Biochemist: The target is the antitoxin YwqK from Bacillales, possibly just one domain of it: MLGSNYQKSILTIDEVFLTGIEFTDDVCFSGESGQEVYDKPIEEGGKPITGLVYERYRNGNLAYYSYYKNGIAEGDYVNFFENGKVESFREMCRGVLFGQSLSWFDNGILKSMASYKYGFKIIYREWNIGGELVNEMLEPNDFEKSMIEKYDKWNMQTEN

The starting minibinder is: MHIRITKDMPRDKRQFLQQADSQLKNNKELLEDLVEEGEITEEEAEEFYQQLVDKNAREYEAL

Structural biologist: All structures and outcomes here are computed, with each edit's effect inferred from a predicted complex rather than measured.

Biochemist: Take valine in place of Gln18 and glutamate in place of Asp21, in the binder's first helix. Gln18 touches target Phe29 and hydrogen-bonds to Gln35's backbone, while Asp21 bonds to target Ser33. What is the expected effect on binding?

Structural biologist: Essentially none is expected, so the parent sequence stays. Both hydrogen bonds go, but Val18 rests on target Phe29 and Gln35, and Glu21 on Ser33 and Gln35. Packing may compensate.

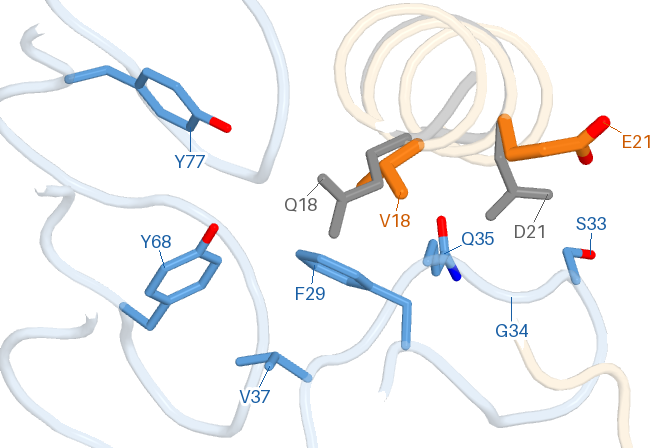
Valine and glutamate in place of Gln18 and Asp21 near target Phe29, Ser33 and Gln35, with old side chains gray, new ones orange and target residues blue. Only one of the repeated predictions is pictured each time, with dashes for its possible hydrogen bonds; the text follows the consensus of the predictions, so the two can differ.

Biochemist: Binder Arg14 forms a salt bridge with target Glu55, and binder Asp33 hydrogen-bonds to target Trp154. Is binding lost with methionine in place of Arg14 and glutamate in place of Asp33?

Structural biologist: No, it's predicted to be preserved. Met14 keeps arginine's packing on target Phe29, while Glu33 finds no lasting partner. Both polar links seem dispensable.

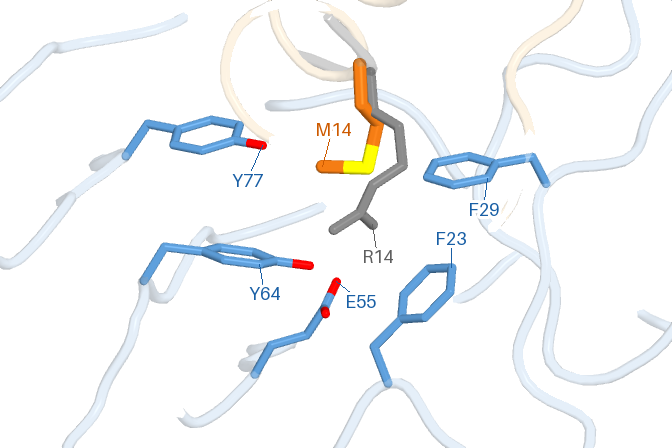
Methionine in place of Arg14, with target Phe29 and Glu55.

Biochemist: Consider asparagine in place of Asp21, the partner of target Ser33, and glutamine in place of Ser22, which touches target Gly95. Does this variant bind more poorly, as my colleague thinks?

Structural biologist: No, it's predicted to bind more strongly and becomes the parent sequence. Asn21 lets go of Ser33, but Gln22 hydrogen-bonds to target Gln35 and reaches Ile72, Gly95 and Val96. Binder Gln23 also gains backbone bonds to target Tyr118 and Gly119. Glutamine's reach may help, though neither edit appears alone.

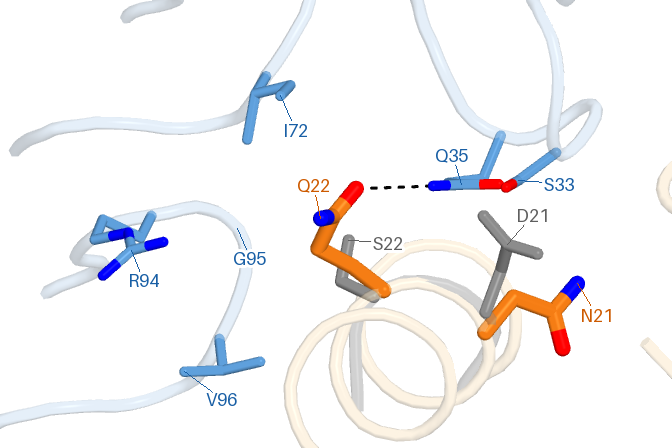
Asparagine and glutamine in place of Asp21 and Ser22, with target Gln35, Ile72, Gly95 and Val96.

Biochemist: Binder Asn21 lies against target Gln35, and Gln51, in the second helix, against target Phe143. With lysine in place of Asn21 and asparagine in place of Gln51, do we lose affinity?

Structural biologist: No, predicted affinity is kept. Both contacts persist, and Lys21 adds target Ser33. Position 21 appears indifferent to charge.

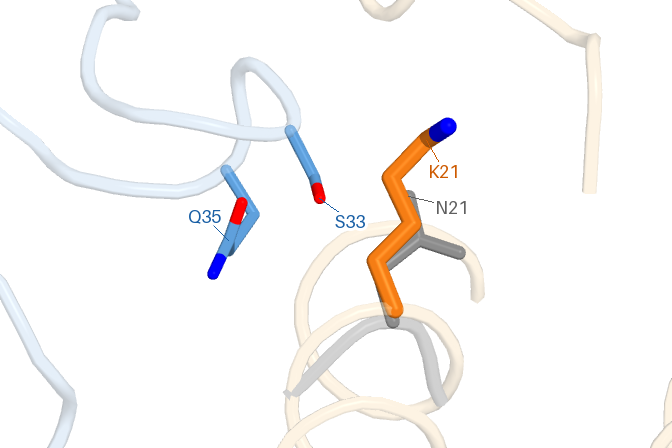
Lysine in place of Asn21, with target Ser33 and Gln35.

Biochemist: In the first helix, Arg11 hydrogen-bonds to target Tyr57, and Gln18 to target Gln35 and Tyr68. Does binding survive tryptophan in place of Arg11 and valine in place of Gln18?

Structural biologist: Yes, intact in the model. Val18 only grazes the target, but Trp11 spreads over its Glu55, Tyr57, Ala63, Tyr64 and Asn79. The broad ring may offset the lost bonds.

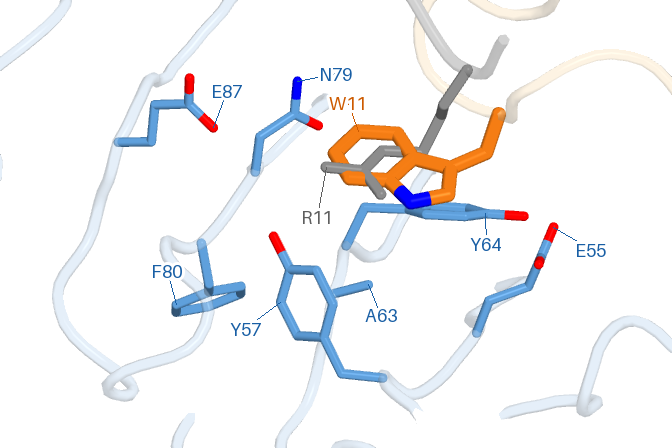
Tryptophan in place of Arg11, with target Tyr57, Ala63, Tyr64 and Asn79.

Biochemist: Binder Leu30 sits against Lys150, Tyr151 and Trp154 on a target helix, and binder Leu34 against Lys150. What should phenylalanine in place of Leu30 and isoleucine in place of Leu34 do?

Structural biologist: They're expected to leave binding much the same. Phe30 adds target Met147, and Ile34 shifts to Trp154. Both remain hydrophobic, which probably suits this partly aromatic surface.

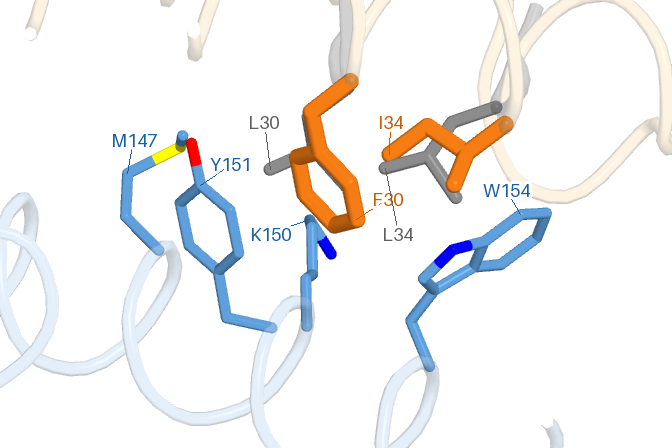
Phenylalanine and isoleucine in place of Leu30 and Leu34, with target Met147, Lys150, Tyr151 and Trp154.

Biochemist: Binder Gln15 hydrogen-bonds to target Tyr77 and Asn79, while the binder's loop residue Ile40 brushes target Lys150. Is binding lost with glutamate in place of Gln15 and threonine in place of Ile40?

Structural biologist: No, the prediction holds steady. Glu15 retains only the Tyr77 bond, plausibly because it can accept hydrogen bonds but not donate them. Thr40 makes no stable contact.

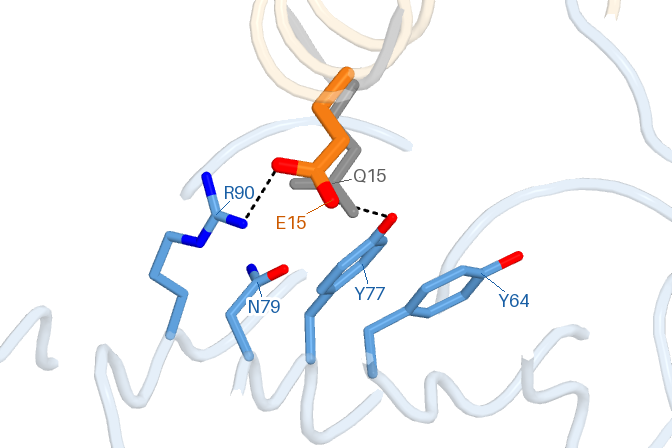
Glutamate in place of Gln15, with target Tyr77 and Asn79.

Biochemist: Binder Glu37 skims target Gln157, and Phe48, in the second helix, packs against target Phe143, Met147 and Lys150. My colleague expects poorer binding with lysine in place of Glu37 and tyrosine in place of Phe48. Is that so?

Structural biologist: No, modelled binding is stronger, and this becomes the parent sequence. Tyr48 keeps the same partners, and Lys37 only grazes target Trp154 and Gln157. The contacts don't explain the gain, and neither edit can take sole credit.

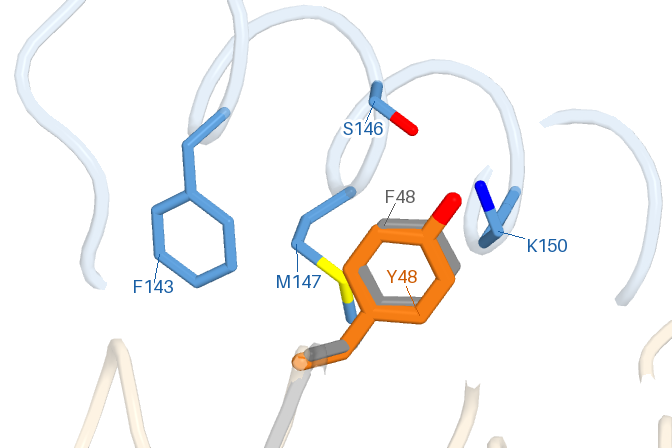
Tyrosine in place of Phe48, with target Phe143, Met147 and Lys150.

Biochemist: Binder Gln19 lightly touches target Val96 and Leu97. If we put glutamate in place of Gln19 and arginine in place of Tyr48, on that Phe143 patch, do we lose affinity?

Structural biologist: No, computed affinity is kept. Glu19 settles onto both residues and bonds to Leu97's backbone. Arg48 still covers target Phe143 and Met147 but brings positive charge near Lys150, so gains and costs may cancel.

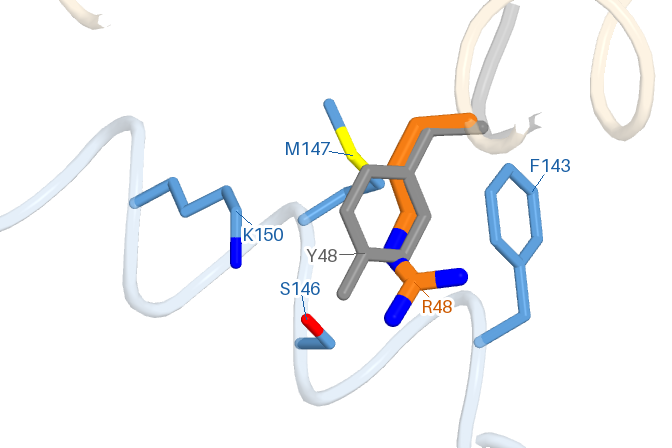
Arginine in place of Tyr48, with target Phe143, Met147 and Lys150.

Biochemist: Binder Lys25 pairs with target Glu36, and Ile40 hardly reaches target Lys150. Does binding survive arginine in place of Lys25 and methionine in place of Ile40?

Structural biologist: Yes, it's predicted to stay level. Arg25 switches to target Glu32, and Met40 leans on Lys150. One salt bridge apparently substitutes for another.

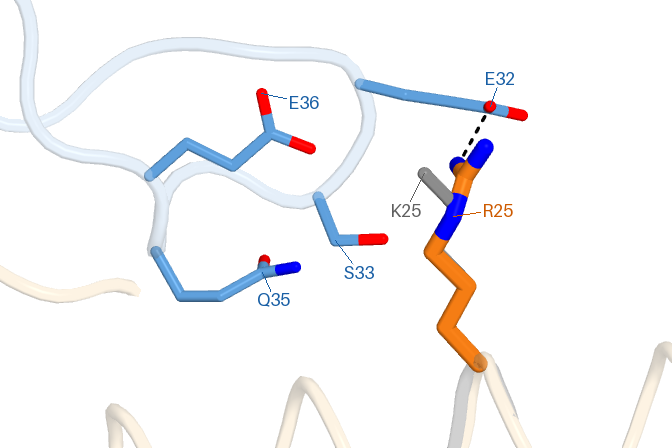
Arginine in place of Lys25, with target Glu32 and Glu36.

Biochemist: Lys7, in a binder loop, hydrogen-bonds to the target backbone at Thr24, Asp25 and Val27, and Leu34 touches target Lys150. What do you expect from methionine in place of Lys7 and histidine in place of Leu34?

Structural biologist: No real change in predicted binding. Met7 trades those bonds for packing on target Phe23 and Phe29, a reasonable setting for a nonpolar chain. His34 stays on Lys150.

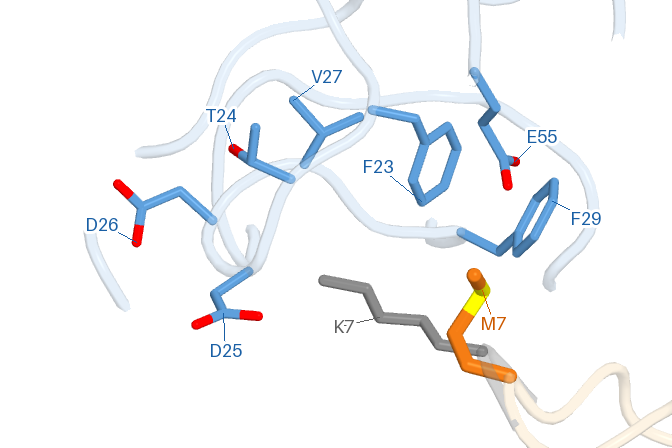
Methionine in place of Lys7, with target Phe23, Thr24, Asp25, Val27 and Phe29.

Biochemist: The binder's loop residue Ile5 touches target Phe29 and Gln35, while Gln22 spans target Gln35, Ile72, Gly95 and Val96. Is binding lost with leucine in place of Ile5 and asparagine in place of Gln22?

Structural biologist: No, it's preserved in the model. The shorter Asn22 reaches only Gln35 and Gly95, while Leu5 keeps Phe29 and gains a backbone bond with target Ser33. Glutamine's full reach seems optional here.

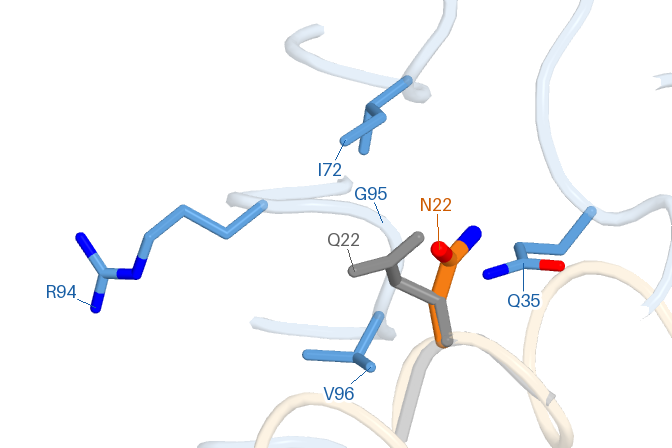
Asparagine in place of Gln22, with target Gln35, Ile72, Gly95 and Val96.

Biochemist: Next, tyrosine in place of Leu30, beside target Lys150, Tyr151 and Trp154, and phenylalanine in place of Leu52, which meets target Phe120 from the second helix. Is my colleague right to expect poorer binding?

Structural biologist: Yes, predicted binding is far weaker, so the parent sequence stays. Both rings add target Met147, and Phe52 adds Phe143, yet binder Asn21, Lys25 and Asn26 lose contacts. Since phenylalanine is tolerated at 30, tyrosine's hydroxyl or crowding between the rings may be responsible.

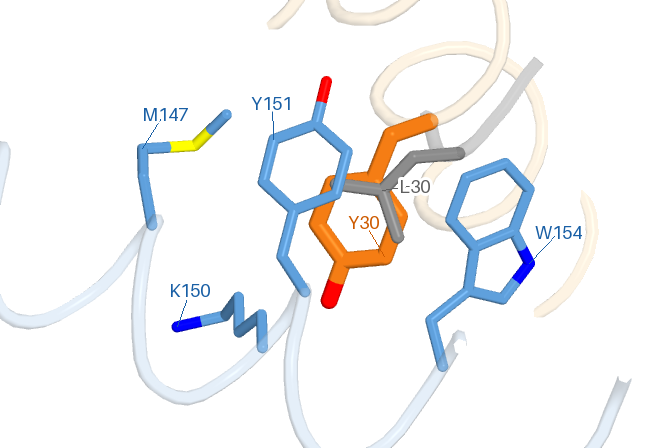
Tyrosine in place of Leu30, with target Met147, Lys150, Tyr151 and Trp154.

Biochemist: Binder Gln23 bonds to the backbone of target Tyr118 and Gly119, and Asp33 to target Trp154. With histidine in place of Gln23 and serine in place of Asp33, do we lose affinity?

Structural biologist: No, predicted affinity holds. His23 keeps the Tyr118 bond and packs on target Val96, Gly119 and Phe120, probably filling glutamine's role. Ser33 touches Trp154 without bonding.

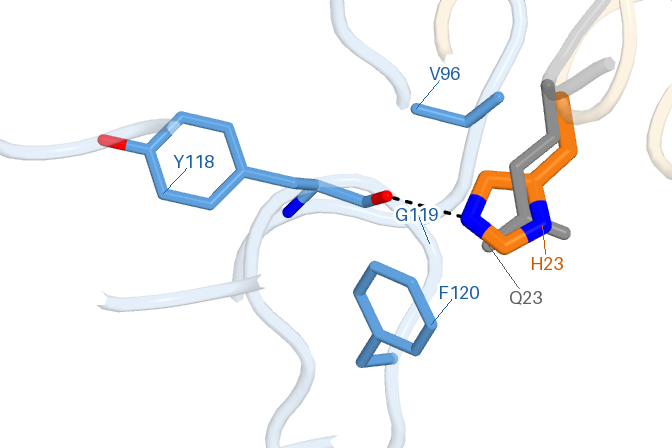
Histidine in place of Gln23, with target Val96, Tyr118, Gly119 and Phe120.

Biochemist: The binder's loop residue Glu39 pairs with target Lys153, and Leu52 touches target Phe120. Does binding survive tyrosine in place of Glu39 and isoleucine in place of Leu52?

Structural biologist: Yes, it's modelled as intact. Tyr39 gives up the salt bridge and just brushes target Gln157. Ile52 meets Phe120 and Phe143, likely preserving the hydrophobic fit.

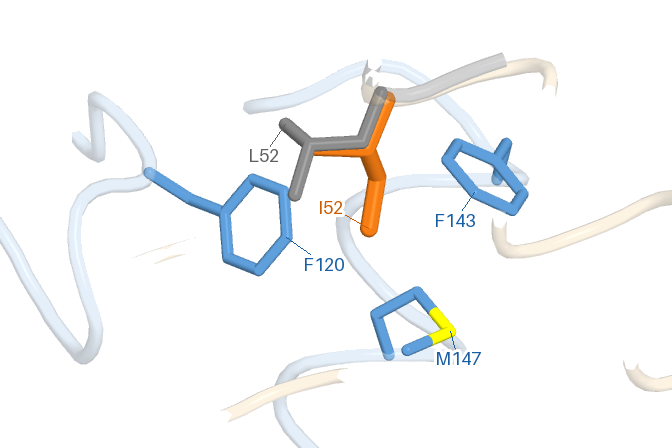
Isoleucine in place of Leu52, with target Phe120 and Phe143.

Biochemist: Binder Arg11 bonds to target Tyr57 and Asn79, and Leu30 contacts target Lys150, Tyr151 and Trp154. What is the expected effect of tyrosine in place of Arg11 and arginine in place of Leu30?

Structural biologist: They're expected to diminish binding sharply, so neither is kept. Tyr11 loses the Asn79 bond, and Arg30 retains only Trp154. With tryptophan tolerated at 11, I suspect the charge at 30, replacing a hydrophobic contact beside target Lys150, though that edit isn't isolated.

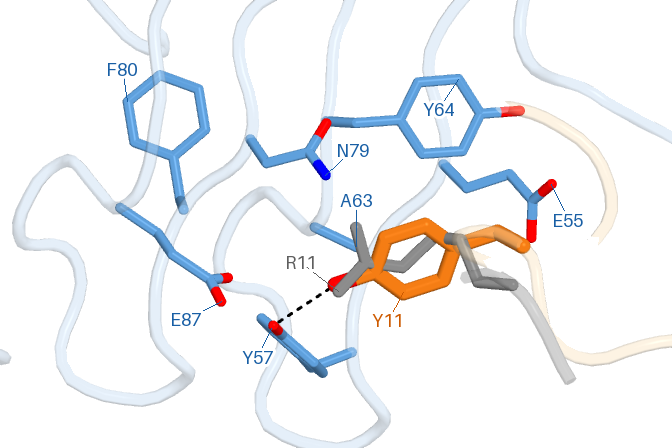
Tyrosine in place of Arg11, with target Tyr57, Ala63, Tyr64 and Asn79.

Biochemist: Which design comes out best?

Structural biologist: The one carrying Asn21, Gln22, Lys37 and Tyr48, predicted to bind far better than the start: MHIRITKDMPRDKRQFLQQANQQLKNNKELLEDLVEKGEITEEEAEEYYQQLVDKNAREYEAL

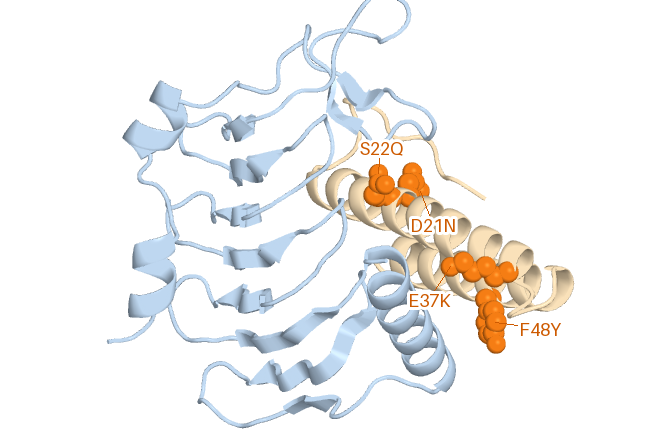
The final complex, target pale blue and binder pale orange, with side chains that differ from the start as orange spheres.

Biochemist: What does this target want from a binder?

Structural biologist: The predictions favor a first helix that carries most of the interface. It offers arginine or tryptophan at 11 near target Tyr57, an amide at 22 near target Gln35 and Gly95, glutamine or histidine at 23 for the backbone of target Tyr118, and leucine or phenylalanine at 30 against target Tyr151 and Trp154. From the second helix, they favor tyrosine at 48 on target Phe143 and Met147, a gain seen only together with Lys37, and leucine or isoleucine at 52 on target Phe120.

Individual salt bridges look expendable, and extra contacts alone promise little. The predictions argue against tyrosine or arginine at 30, remembering that each comes with a second edit, phenylalanine at 52 or tyrosine at 11, that may share the blame.